User: What is the target, and where is its site?

Model: It is a tyrosyl-DNA phosphodiesterase 2-like protein from Lagopus leucura. The site combines helical Phe91 and Leu92, strand residues including Ile135, Gln137 and Asp164, and loops bearing Pro127, Gly132 and Ile166.

User: The target sequence is: SSYHSVENSIPVLFHVQVNISGNELCLMTSHLESTRDHSKERMKQLQIVLNKMQEESESTTVIFGGDTNLRDSEVAKVGGLPKNVTDIWEFLGKPQHCRYTWDTSSNTNLRLESKCKLRFDRLYFRPAAEGGHIIPQNMDLIGLEKLDCGRFPSDHWGLLCRFDVIL

The starting binder, a nanobody numbered sequentially, is: QVQLVESGGGLVQAGGSLRLSCAASGIISGINIMGWYRQAPGKERELVAGILIGLDTPYYADSVKGRFTISRDNAKNTVYLQMNSLKPEDTAVYYCAARLGGSRDFNYWGQGTQVTVSS

Modelled complex:
Amino acid sequence: SSYHSVENSIPVLFHVQVNISGNELCLMTSHLESTRDHSKERMKQLQIVLNKMQEESESTTVIFGGDTNLRDSEVAKVGGLPKNVTDIWEFLGKPQHCRYTWDTSSNTNLRLESKCKLRFDRLYFRPAAEGGHIIPQNMDLIGLEKLDCGRFPSDHWGLLCRFDVIL
Amino acid sequence: QVQLVESGGGLVQAGGSLRLSCAASGIISGINIMGWYRQAPGKERELVAGILIGLDTPYYADSVKGRFTISRDNAKNTVYLQMNSLKPEDTAVYYCAARLGGSRDFNYWGQGTQVTVSS
């Protein structure tokens, strides 16, 4: 079928500044273009997100989280993440228990015949230049319990990342 | 299993410099922090410096900030601690430590290397 979207749209990027124990944080979120057919627009949106993360003061820790719809090849095609930015899942050693957030075999809200697991929801982390005192500790899936109506809260699993503040 | 081997400790006069090394070997995938702690006689072990693996972002205890520099050789799985402007209160056994992703505490520790700063 034909796919036609507003492919040149800049993604909506929400951000908020927070101070925790004297440490400045910028939290960002967005939803990148979905589907395989919109890969080029999604990669452009990824670059915009990464640029916005880099524009924050070097003294500010920046955390991005969102439904990126990314495939790993798309990250490679834009040249990978900047040296000072990491995918938190990768930083934590690629734990298998929280790898896939879109999973047709376990999330029955999706009601798809083919079995497919994708890592669409991602967390990116740029520490402050000498502020490695706020560090990802672990990550888990959330939203795995059905509501009273028998459906899950979303057709995606959520991510919960816990951070250490090292003094 | 991960093994950490420190080197570079010794005796130095106040104002001098030393460089410590910590080589990691074994199954090192999954380590996301390496760092240095120290313990002086009669005192608790305390943080000196750490570095986020891959990102190479350092962090320091206030007492050493500006005098010590932590760095990493990504090809050798080795972390260095350059200690400048050393003071007698820096005298301690220095321990290398490493943390696995998902862990709350540091999982691996070296045997320690003595640093003695004479006045």

Model: All structures and outcomes here are model predictions, plausible but untested by experiment.

User: What do Gly102Gln and Arg104Tyr do in the binder's CDR3?

Model: Predicted affinity increases, making this the current lead. Gly102 offers a backbone hydrogen bond to the target's Gln137; glutamine instead packs against the target's Leu92, Pro95 and Asn138 and bonds to the Met139 backbone. Tyr104 packs and hydrogen-bonds with Gln137, which arginine only grazes. Either edit could be responsible.

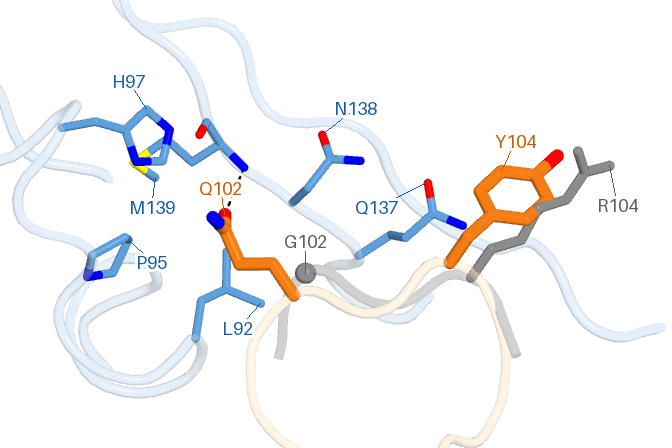
Gly102Gln and Arg104Tyr near Leu92, Gln137 and Asn138, with old side chains gray, new ones orange and target residues blue. In every panel, a dashed line is a polar contact in that particular model; the text follows the consensus of the predictions, so the two can differ.

User: What about Gly101Ser with Tyr104Leu, also in CDR3?

Model: The pair is strongly disfavored by the calculation. Serine rests on the target's Leu92, which glycine hardly reaches, and leucine keeps tyrosine's contacts with the target's Gln137. These contacts leave the drop unexplained.

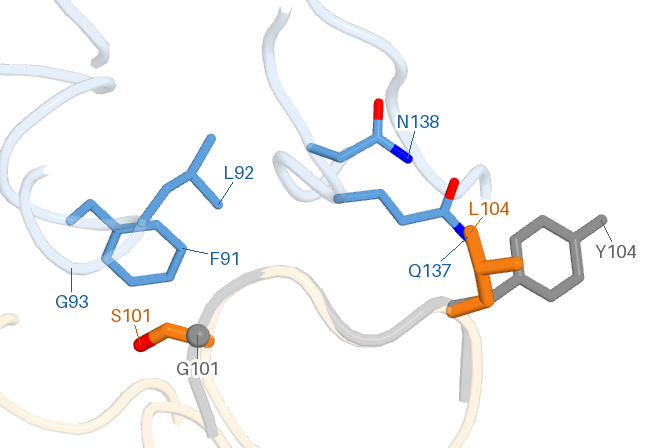
Gly101Ser and Tyr104Leu beside the target's Leu92 and Gln137.

User: And Leu52Ile in CDR2?

Model: It is predicted to be harmful. Isoleucine retains the target's Phe91, Pro127 and Ile135 and adds Gly132, so lost contacts are not the explanation. Its branch near the backbone may fit less comfortably here.

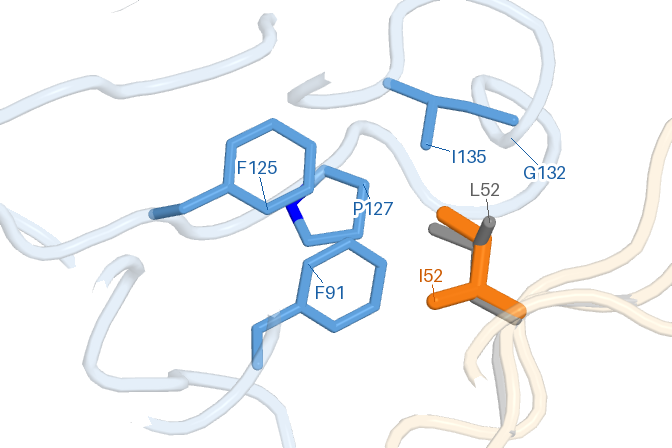
Leu52Ile among the target's Phe91, Pro127, Gly132 and Ile135.

User: How do Leu55Ile and Pro58Phe in CDR2 fare with Gly101Tyr?

Model: Predicted affinity decreases sharply, and the model cannot place the binder reliably. In the current lead, Leu55 nestles against the target's Asn84 to Thr86, Phe91, Phe125 and Pro127, while Pro58 and Gly101 make only glancing contact. Reshaped packing or added bulk could be at fault.

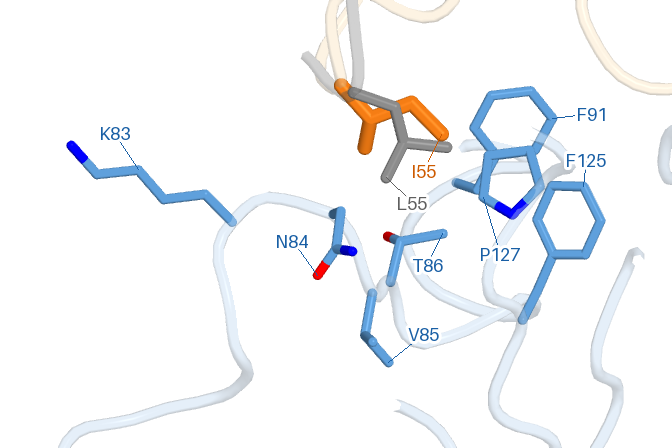
Leu55Ile near the target's Val85, Phe91, Phe125 and Pro127.

User: What of Asn32Tyr in CDR1, with Leu52Arg and Tyr104Asp?

Model: Together they are predicted to be very harmful, with no dependable pose. The replaced Asn32 hydrogen-bonds to the target's Phe91 backbone, Leu52 sits among nonpolar side chains, and Tyr104 lies on the target's Gln137. Burying arginine's charge could be costly, though this trial cannot isolate that.

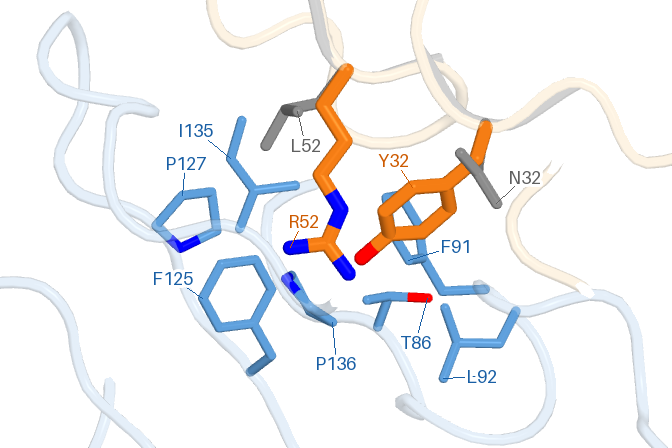
Leu52Arg and Asn32Tyr, laid onto the earlier pose, near the target's Phe91, Pro127 and Ile135.

User: Does Gly101Ala alone change anything?

Model: Yes, the calculation disfavors it. The new methyl group reaches the target's Leu92, but the binder's Gln102 loses its packing on Leu92 and Pro95 while gaining a backbone bond to Gln137. That may be a poor exchange.

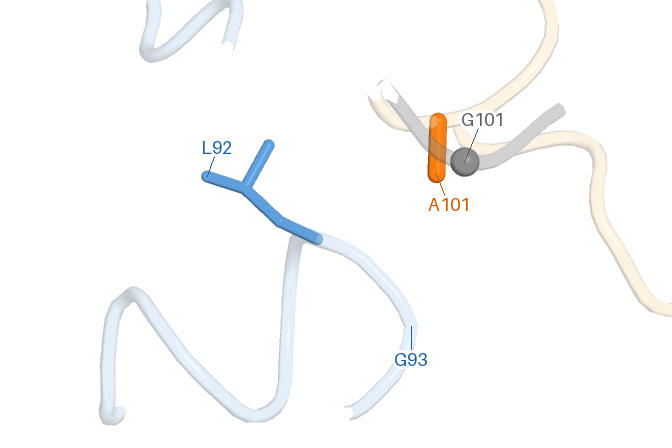
Gly101Ala beside the target's Leu92 and Gly93.

User: And Ser103Lys with Tyr104His in CDR3?

Model: They are predicted to be harmless but bring no clear gain, so the current lead stays. Lysine, like serine, only skims the target. Histidine trades tyrosine's packing on the target's Gln137 for hydrogen bonding with Gln137 and Asp164, perhaps an even swap.

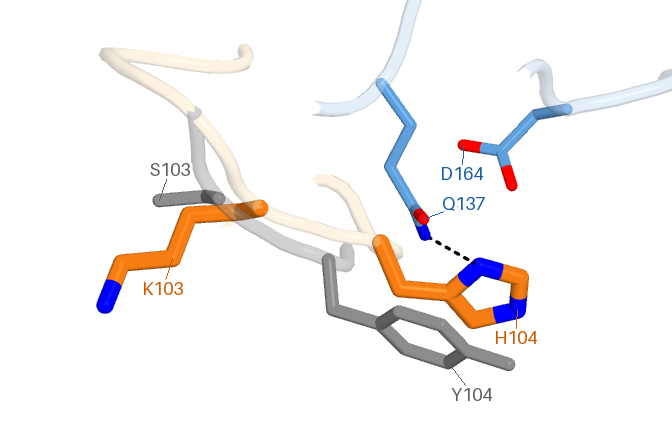
Ser103Lys and Tyr104His near the target's Gln137 and Asp164.

User: What happens when Leu52Ile and Gly101Ala join Tyr59Phe in CDR2?

Model: Predicted affinity increases, and all three enter the current lead. Phe59, lacking tyrosine's hydroxyl, keeps the target's Gly132 and Ile166 and exchanges Ile135 for His133. Ile52 holds the target's Phe91 and shifts toward Gly132, while Ala101 meets Leu92. The binder's Ile33, Leu47 and Thr57 gain the target's Ile166, Leu167 and Gly132, respectively, although Arg99 and Gln102 give up contacts. Since Leu52Ile and Gly101Ala are each disfavored alone, the gain probably comes from Phe59 or from the combination.

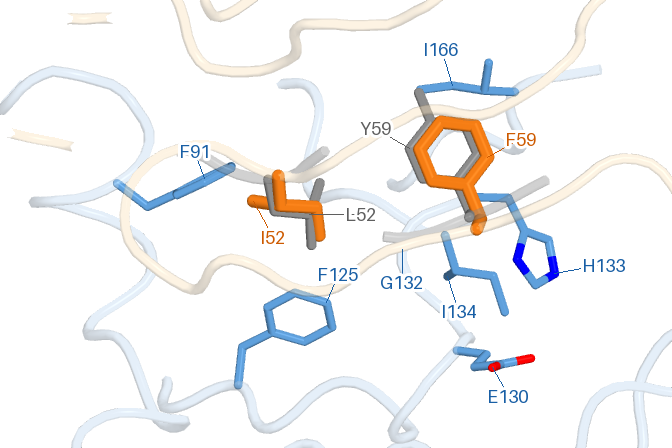
Tyr59Phe and Leu52Ile near the target's Phe91, Gly132, His133 and Ile166.

User: How about Phe59Leu with Gln102Met?

Model: The calculation heavily disfavors them. Leu59 keeps the target's Gly132 and His133 but loses Ile166. Met102 packs on the target's Leu92 and Asn138, yet lacks glutamine's hydrogen bond to the Leu92 backbone. Either loss may matter.

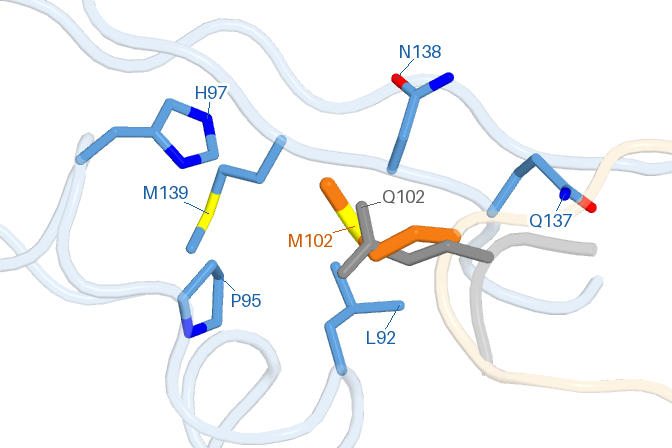
Gln102Met near the target's Leu92, Gln137 and Asn138.

User: And Phe59Asn?

Model: Predicted affinity falls steeply, and the binder's placement becomes uncertain. A small polar amide probably cannot replace the ring's packing against the target's Gly132, His133 and Ile166.

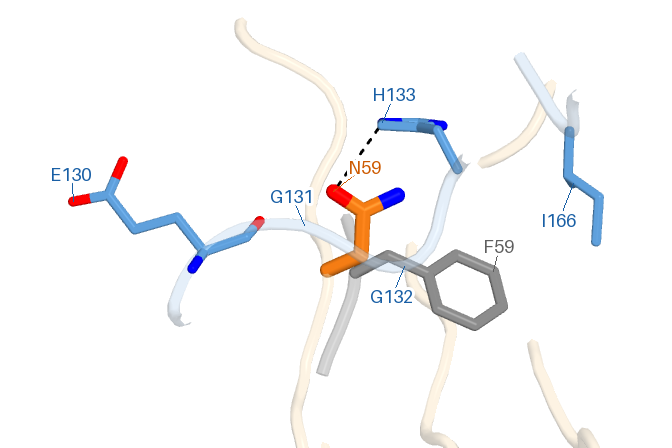
Phe59Asn by the target's Gly132, His133 and Ile166.

User: What does Ile33Leu do in CDR1?

Model: It is predicted to be helpful and joins the current lead. Both side chains touch the target's Ile135 and Ile166, and the binder's Arg99 and Phe106 actually lose Ile166. Leucine's shape may suit this hydrophobic patch better, but the contacts alone do not show why.

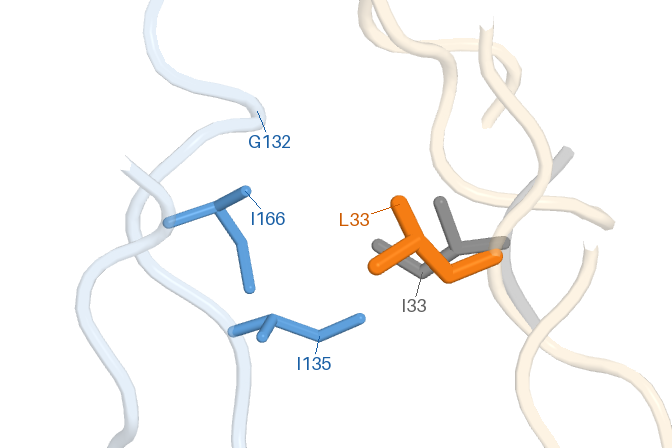
Ile33Leu near the target's Ile135 and Ile166.

User: What about Leu33Phe, Gln102Tyr and Ser103Phe together?

Model: They are predicted to be very harmful. Phe33 keeps the target's Ile135 and Ile166, and Phe103 keeps the backbone bond to Gln137. Tyr102 leaves the target's Leu92 for Pro95, His97 and Asn138. The binder's Ile52, Thr57 and Phe59 all lose the target's Gly132, suggesting that the added bulk displaces CDR2.

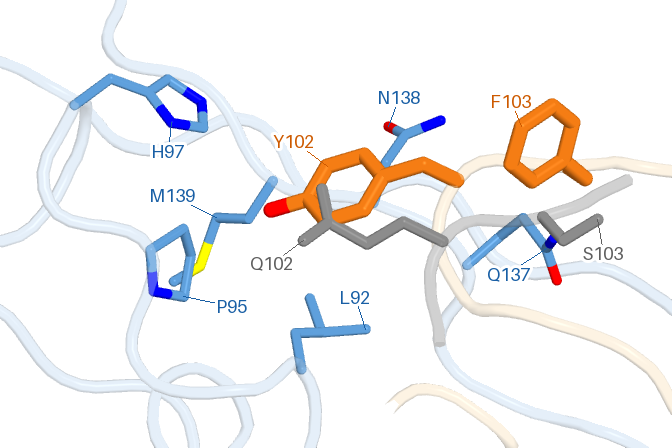
Gln102Tyr and Ser103Phe near the target's Leu92, Pro95, His97 and Gln137.

User: And Pro58Met?

Model: Predicted affinity decreases greatly. Pro58 makes a backbone hydrogen bond with the target's Gly132, whereas methionine merely brushes Ala129. The binder's Ile52 and Thr57 also lose Gly132, so proline's rigidity may hold CDR2 against that loop.

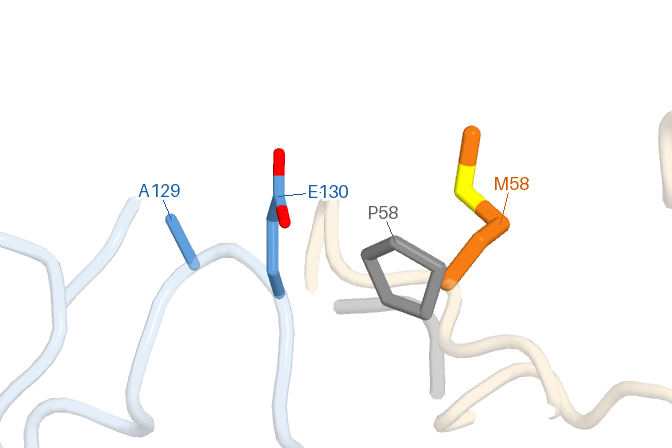
Pro58Met near the target's Ala129 and Glu130.

User: How does Phe59Tyr fare?

Model: Restoring the starting residue is strongly disfavored by the calculation. Tyrosine keeps the target's Gly132 and His133, but both it and the binder's Leu33 lose Ile166, despite new hydrogen bonds from Arg99 and Gln102. Tyrosine does reach Ile166 in the starting design, so its hydroxyl may be awkward specifically in this rearranged interface.

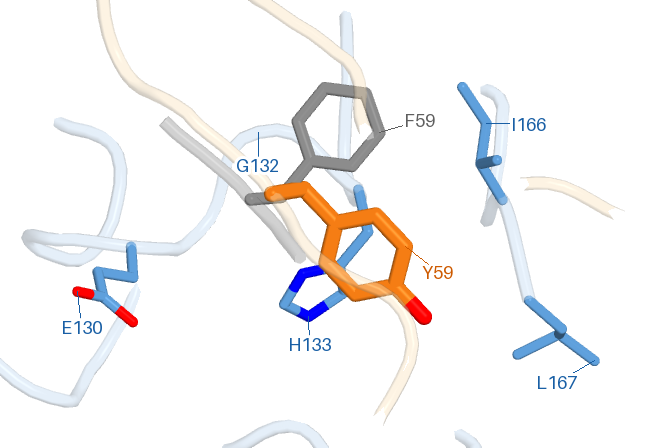
Phe59Tyr beside the target's Gly132, His133 and Ile166.

User: And Phe59Pro?

Model: It is predicted to be severely harmful, leaving no trustworthy pose. Proline removes the ring that meets the target's Gly132, His133 and Ile166, and may distort the backbone beside the binder's Pro58.

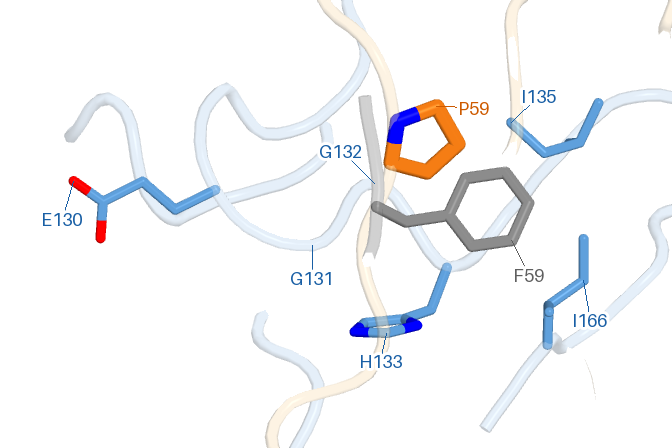
Phe59Pro near the target's Gly132, His133 and Ile166.

User: Which design is best overall?

Model: The current lead, carrying Ile33Leu, Leu52Ile, Tyr59Phe, Gly101Ala, Gly102Gln and Arg104Tyr. Its predicted affinity is far above the starting design's, and its interface is modelled with confidence.

Its sequence is: QVQLVESGGGLVQAGGSLRLSCAASGIISGINLMGWYRQAPGKERELVAGIIIGLDTPFYADSVKGRFTISRDNAKNTVYLQMNSLKPEDTAVYYCAARLAQSYDFNYWGQGTQVTVSS

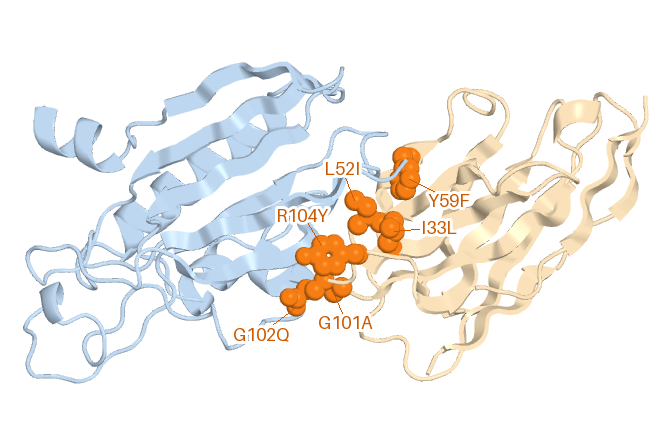
The whole final complex, with the target pale blue, the binder pale orange and side chains that differ from the start as orange spheres.

User: What does this target want from a binder?

Model: The predictions favor closely fitted nonpolar packing: the binder's Leu33 on the target's Ile135 and Ile166, Phe59 against Gly132, His133 and Ile166, and Pro58 bonding to the Gly132 backbone. Aliphatic side chains at binder positions 52 and 55 cover the patch around the target's Phe91 and Phe125, though Ile52, like Ala101, is favored only in combination.

In CDR3, the favored design pairs Arg99 with the target's Asp164 in a salt bridge, uses Gln102 to hydrogen-bond with Leu92 and Gln137, and sets Tyr104 against Gln137, where histidine also appears tolerable.

The predictions argue against replacing Pro58, putting smaller or more polar residues in place of Phe59, adding several bulky rings at once and, more tentatively, placing a charge at binder position 52.